Interviewer: The target is a DUF222 domain-containing protein from Nocardioides, possibly just one domain of it, and the binder is an 80-residue minibinder.

Target sequence: MSLTTAAKVEVLSVLVRAGREARAPLTPHDCNTVVETSAHLAEIAPTLPERSPGERARATRSAMELFLSLDCPQLAPELREELAQAVEHVVVRHPATAP

Starting binder: MSKELEKEVKRFQKLARNPNTPHSEVSEQGMRLVKLGAKDGGEALKELKRLAKELKRKKSPHAQAAKIHAFLLKFVIKHS

Co-folded model of the target and the binder:
């Protein structure tokens, strides 16, 4: 499974769980934004020069959380954090990000 | 801004300004631009931010792509 596909699957899993228990509705725009942004960040993470896998994953998590806070401000902060953690988890553990 | 980067910025602008361009084509060009802009992308970032505002005002189907790729370019510049 490619890194971008792994990122999409992981954040989609989080969204499905959140949708069942969300206090506020998840819009199609927000779901699409989460999925597409996670995939793009996952594609970019390996290109960051002179970074350890952990440093790339943490930078990617921070970028994901920041973008969602700006573009999807209606997402609960806890959900934004969970989504960013999902992307970090994929980036740190996927073979394509290993040195 | 290098001539190579300038060329990729202009190509992205052309593709994104055309509402009939397939989303995948815009995305592929955007990622090519972002990866190239890591070393000296400050002017490219300004161009992408301006493009994103233009496309949002025009309600273009590519407004979101321009916004995302501007954000990605900023991210890559920051971590280079």
């Amino acid at each position: 499974m490619s890194l971008t596909t792994a990122a999409k699957v992981e954040v989609l899993s989080v969204l499905v769980r959140a949708g069942r228990e969300a206090r506020a509705p998840l819009t199609p725009h927000d779901c699409n934004t989460v999925v597409e942004t996670s995939a793009h960040l996952a594609e970019i993470a390996p290109t960051l020069p002179e970074r350890s896998p952990g440093e790339r994953a943490r930078a990617t998590r921070s970028a994901m959380e920041l973008f969602l806070s700006l573009d999807c401000p209606q997402l609960a902060p806890e959900l934004r954090e969970e989504l960013a953690q999902a992307v970090e988890h994929v980036v740190v553990r996927h073979p394509a990000t290993a040195p | 801004m290098s001539k190579e980067l300038e060329k990729e910025v202009k190509r992205f602008q052309k593709l994104a300004r055309n509402p009939n361009t397939p989303h995948s084509e815009v995305s592929e060009q955007g990622m090519r631009l972002v990866k190239l802009g890591a070393k000296d992308g400050g002017e490219a970032l300004k161009e992408l931010k301006r493009l994103a505002k233009e496309l949002k005002r025009k309600k273009s189907p590519h407004a979101q792509a321009a916004k995302i790729h501007a954000f990605l370019l900023k991210f890559v510049i920051k971590h280079s």

What is the site like?

Designer: It is mostly helical. Hydrophobic target residues such as L41, I44, A63 and F67 lie alongside acidic ones, including D30, E36, E43 and D71. The binder faces them with its second and fourth helices. All structures and outcomes here are computed, and none is an assay measurement.

Interviewer: What do Q64→R, K67→R and H69→Q do together in the binder's fourth helix?

Designer: They are predicted to boost binding, and this variant becomes the incumbent. Binder Q64 hydrogen-bonds to target D71, whereas R64 forms salt bridges with both D30 and D71 and lies against T33. Binder R67 keeps the lysine's bridge to D71, and Q69 gives up a marginal contact with target H40. The added charge pairing plausibly helps, though the three changes share the result.

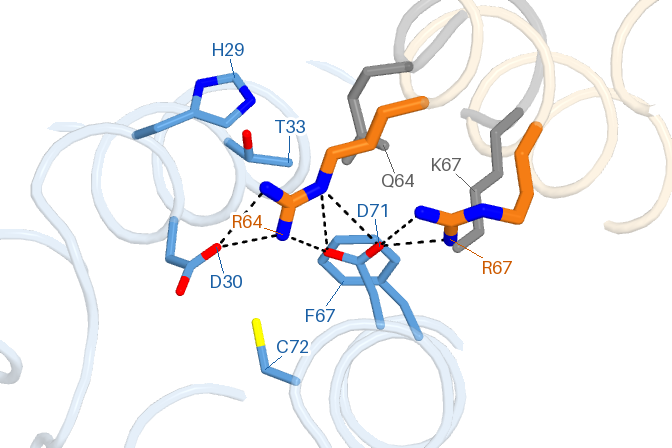
Q64→R and K67→R near target D30, T33 and D71, with old side chains gray, new ones orange and target residues blue. Only one of the repeated predictions is pictured each time, with dashes for its possible hydrogen bonds; the description keeps to bonds found in a majority of the models.

Interviewer: What about R67→D in that helix?

Designer: Predicted affinity is lower. The salt bridge to target D71 disappears, and the aspartate finds no lasting partner. An acid probably suits this acidic neighborhood poorly.

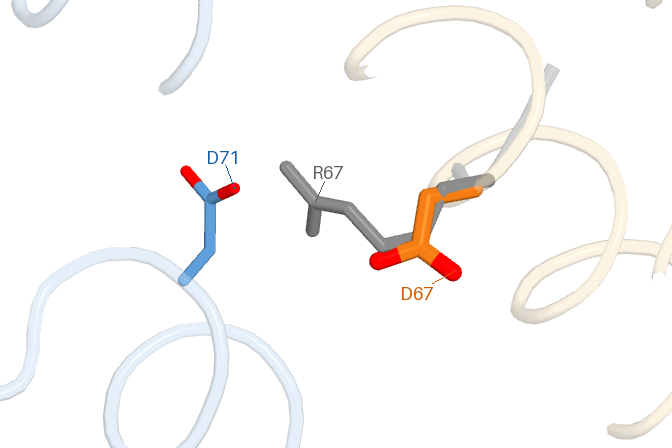
R67→D beside target D71.

Interviewer: And K35→R in the second helix, with R64→G and I68→S in the fourth?

Designer: That variant ranks far lower. Binder R35 still pairs with target E43, and S68 still touches F67 while adding a hydrogen bond to T37. Glycine, however, loses all of R64's contacts and tends to destabilize helices. It is a likely contributor, but no change is isolated here.

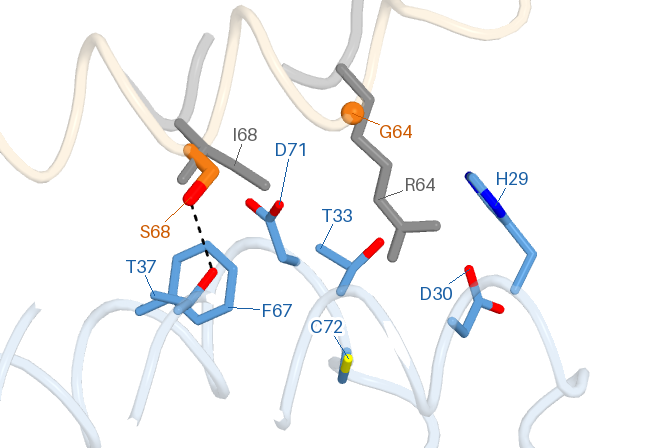
R64→G and I68→S near target D30, T37, F67 and D71.

Interviewer: Suppose only R64→Q is made, restoring the starting residue.

Designer: The predicted effect is negative. Glutamine hydrogen-bonds to target H29 and T33 but cannot replace the salt bridges to D30 and D71. So the arginine appears to matter in its own right.

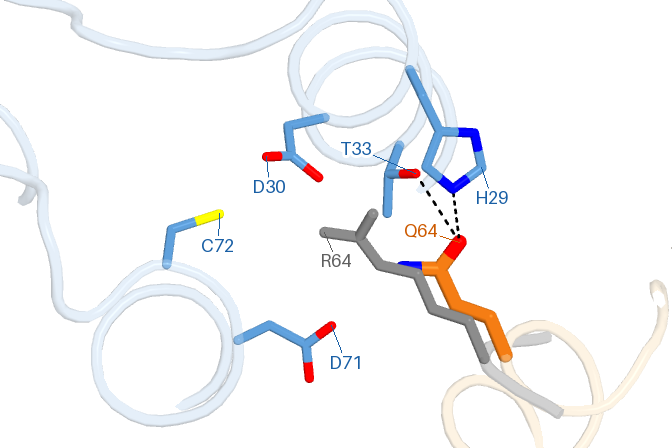
R64→Q near target H29, D30, T33 and D71.

Interviewer: How does R64→Y fare?

Designer: It is predicted to diminish binding sharply. Tyrosine rests against target T33 and D71 and hydrogen-bonds to the latter, but loses D30. A rigid, neutral ring seems a poor substitute for a flexible cation between two acids.

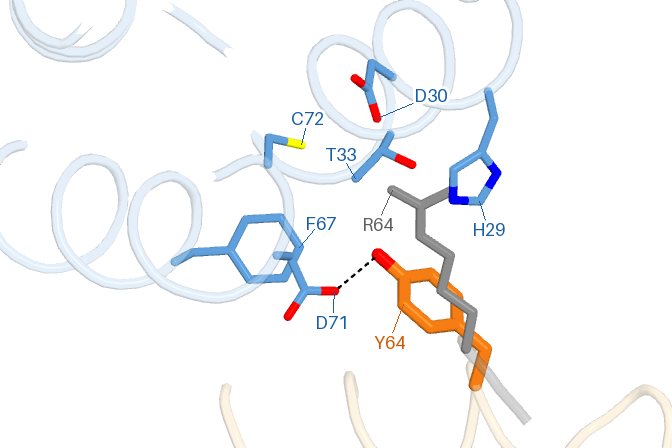
R64→Y near target D30, T33 and D71.

Interviewer: What happens with S27→H in the binder's second helix?

Designer: It ranks lower. The small serine hydrogen-bonds to target E36 and H40, while histidine merely leans on H40. The extra bulk apparently does not repay the lost bonds.

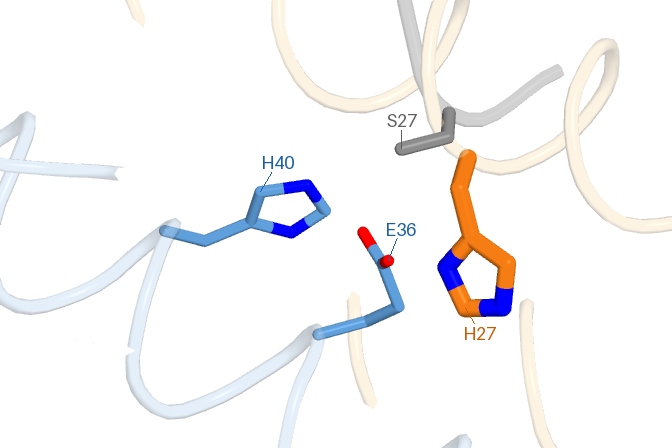
S27→H beside target E36 and H40.

Interviewer: And V76→F in the fourth helix?

Designer: Predicted affinity is much lower. Valine sits against target I44, and phenylalanine keeps that contact while also reaching T47. The contacts alone do not explain the drop, though the ring may be too large for the space.

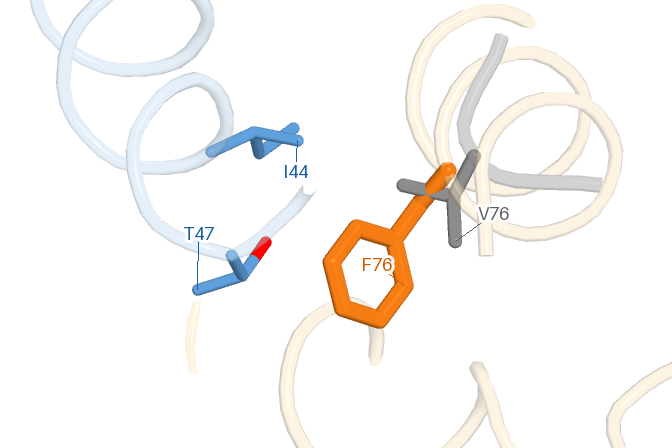
V76→F beside target I44 and T47.

Interviewer: Back at binder position 64, what does R64→N do?

Designer: Its predicted effect is negative. Asparagine hydrogen-bonds to target T33, with neither salt bridge remaining. It probably lacks both the reach and the charge to engage the two aspartates.

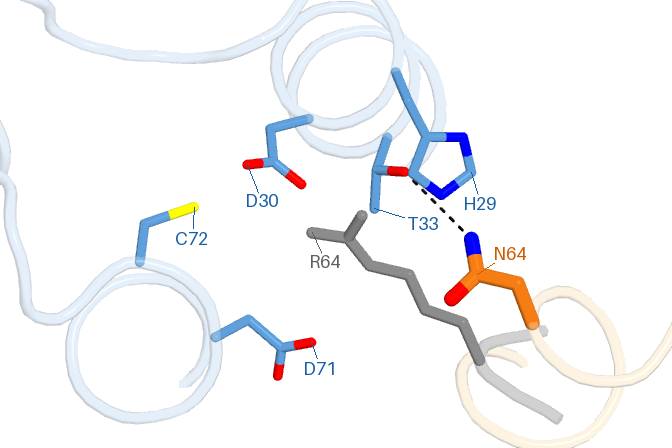
R64→N near target D30, T33 and D71.

Interviewer: How about F75→I, also in the fourth helix?

Designer: That is predicted to diminish binding. The phenylalanine spans target L41, I44, A59 and A63, but isoleucine reaches only A63. Binder M31 and V34 also lose touch with I44, which suggests that the ring helps seat both helices.

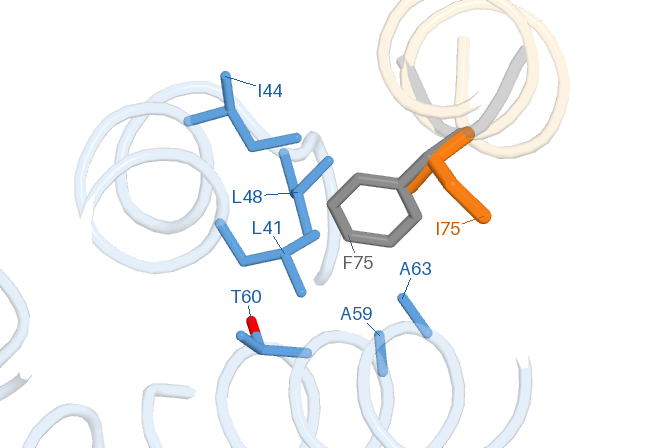
F75→I among target L41, I44, A59 and A63.

Interviewer: And F71→N, a helical turn earlier?

Designer: The variant ranks much lower. Binder F71 nestles against target A63, L66 and F67, whereas asparagine only grazes L70. A small polar side chain presumably leaves that hydrophobic patch poorly covered.

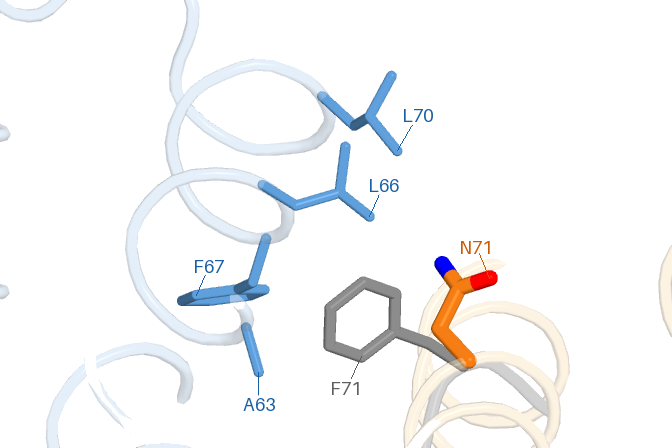
F71→N near target A63, L66, F67 and L70.

Interviewer: What does R64→L give?

Designer: A strongly negative predicted effect. Leucine retains contact with target T33 but offers the aspartates no polar partner. Distant contacts shift too, with binder H79 losing target L48 and R51, so the binder may sit differently.

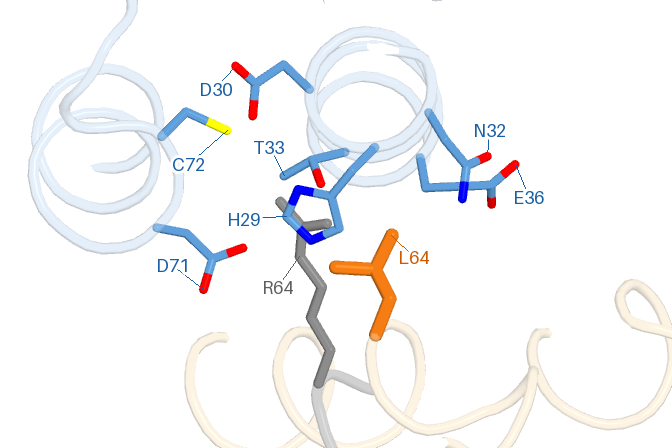
R64→L near target D30, T33 and D71.

Interviewer: What if R64→V, I68→N and F71→L come together in the fourth helix?

Designer: Predicted affinity is far lower. No reliable binding arrangement emerges, so the new contacts cannot be described. The changes remove the bridging arginine and both residues that lie against target F67, and their separate effects are unknown.

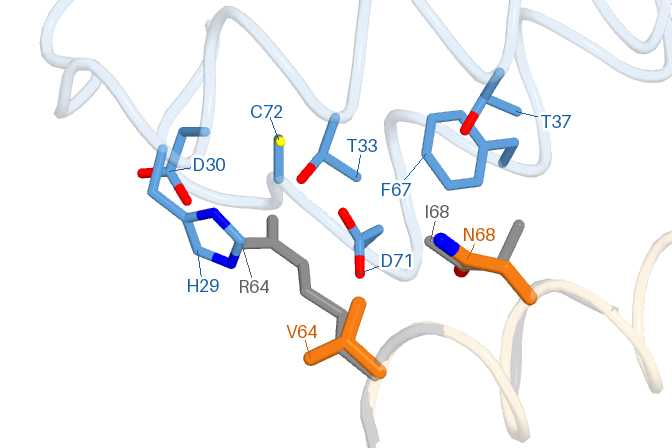
R64→V and I68→N, with the variant laid onto the incumbent's pose, near target D30, T37, F67 and D71.

Interviewer: And M31→F in the second helix?

Designer: It ranks below the incumbent. Methionine lies across target H40, E43 and I44. The ring misses I44, and binder S27 loses its hydrogen bond to H40. A flexible chain may simply follow this surface better.

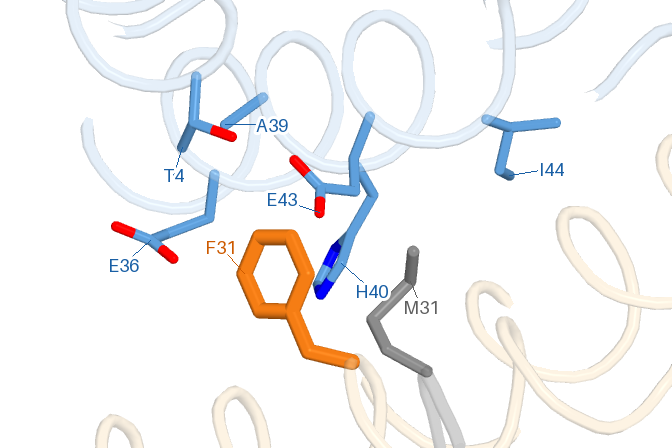
M31→F near target H40, E43 and I44.

Interviewer: What about H79→R, at the end of the fourth helix?

Designer: The change is predicted to diminish binding. Histidine touches target L48 and hydrogen-bonds to R51. Arginine keeps L48, adds P49 and forms a salt bridge with E50, but loses R51. The contacts leave the cause unclear, and show that a new salt bridge need not pay off.

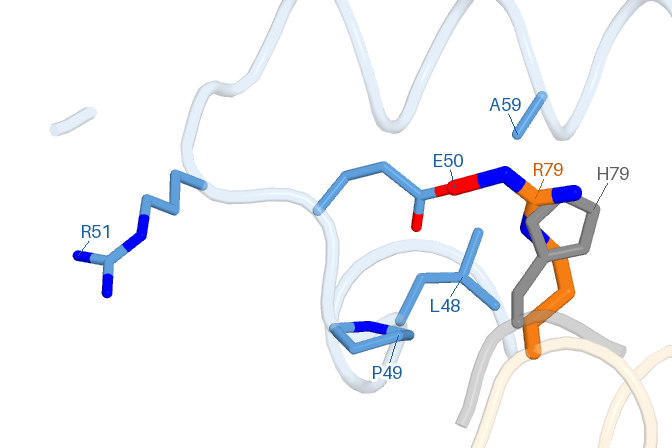
H79→R near target L48, P49, E50 and R51.

Interviewer: How does A38→R do, in the loop after the binder's second helix?

Designer: Predicted affinity is higher, so this becomes the incumbent. Alanine has no persistent target contact, while arginine reaches T47, resting against it and hydrogen-bonding to it. Binder V34 loses target I44, but binder F71 and F75 pick up L70 and L48. The long side chain probably helps by extending the interface.

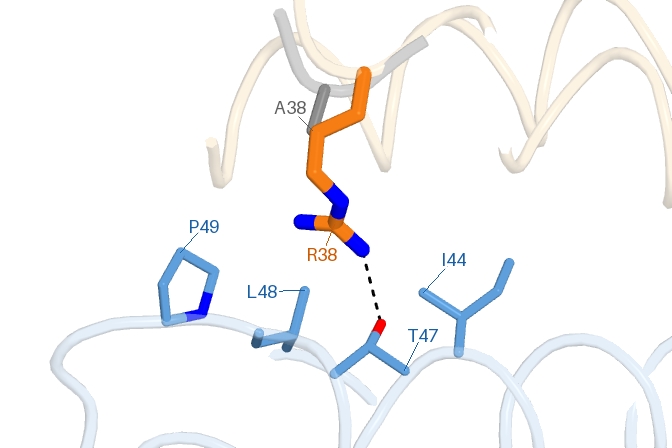
A38→R near target I44, T47 and L48.

Interviewer: With that in place, what does R64→E do?

Designer: The predicted effect is large and negative. Glutamate hydrogen-bonds to target H29 and T33, as glutamine does, but replaces the salt bridges with a negative charge near D30 and D71. Repulsion is a likely cause, and binder F71 also slips off target A63 and L70.

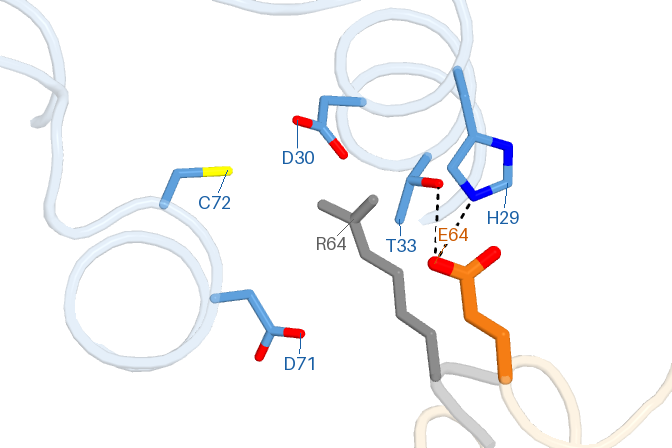
R64→E near target H29, D30, T33 and D71.

Interviewer: And S24→D, early in the second helix?

Designer: It ranks higher and is carried forward. Serine has no stable target contact, and aspartate brings a like charge near target E36, which does not explain a gain. Neighboring binder H23, though, now touches and hydrogen-bonds to E36. The aspartate may help position it, or stabilize the start of the helix.

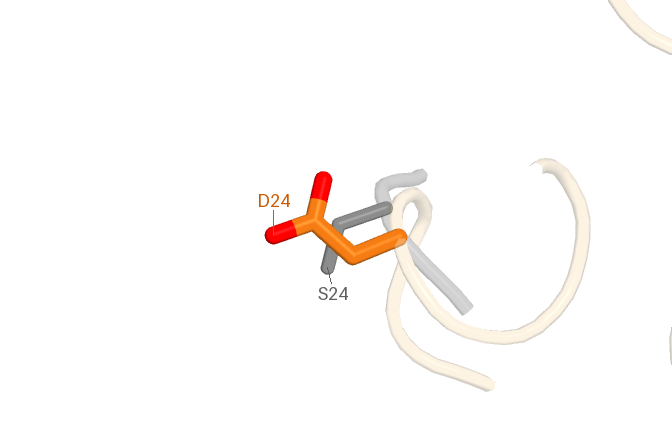
S24→D, with no target residue close enough to be drawn.

Interviewer: Which design comes out best overall?

Designer: That one, carrying S24→D, A38→R, Q64→R, K67→R and H69→Q. Its predicted affinity is far higher than the starting binder's, and its interface is modelled with confidence.

Final binder: MSKELEKEVKRFQKLARNPNTPHDEVSEQGMRLVKLGRKDGGEALKELKRLAKELKRKKSPHARAARIQAFLLKFVIKHS

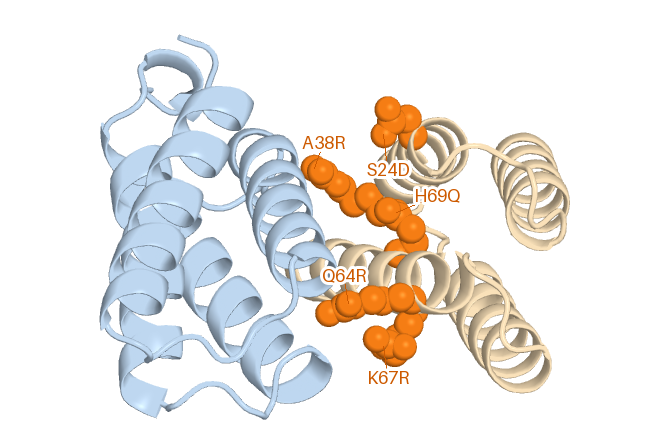
The final complex, with the target pale blue, the binder pale orange and side chains that differ from the start as orange spheres.

Interviewer: So what does this target want from a binder?

Designer: The predictions favor a hydrophobic center with well-placed polar edges. Binder F71 and F75 supply large rings, one against target A63, L66, F67 and L70, the other against L41, I44, L48 and A59. Binder I68 and L72 pack alongside, with flexible M31 and compact V76 on target I44.

At the edges, they favor binder R64 bridging target D30 and D71, a positive residue at binder position 67, and R38 reaching target T47. Binder K35 pairs with target E43 in the model. Small, hydrogen-bonding S27, aspartate at position 24 and histidine at 79 are also preferred.

They argue against replacing binder R64, putting acids near target D71, shrinking either central phenylalanine, or adding rings at binder positions 27, 31 and 76.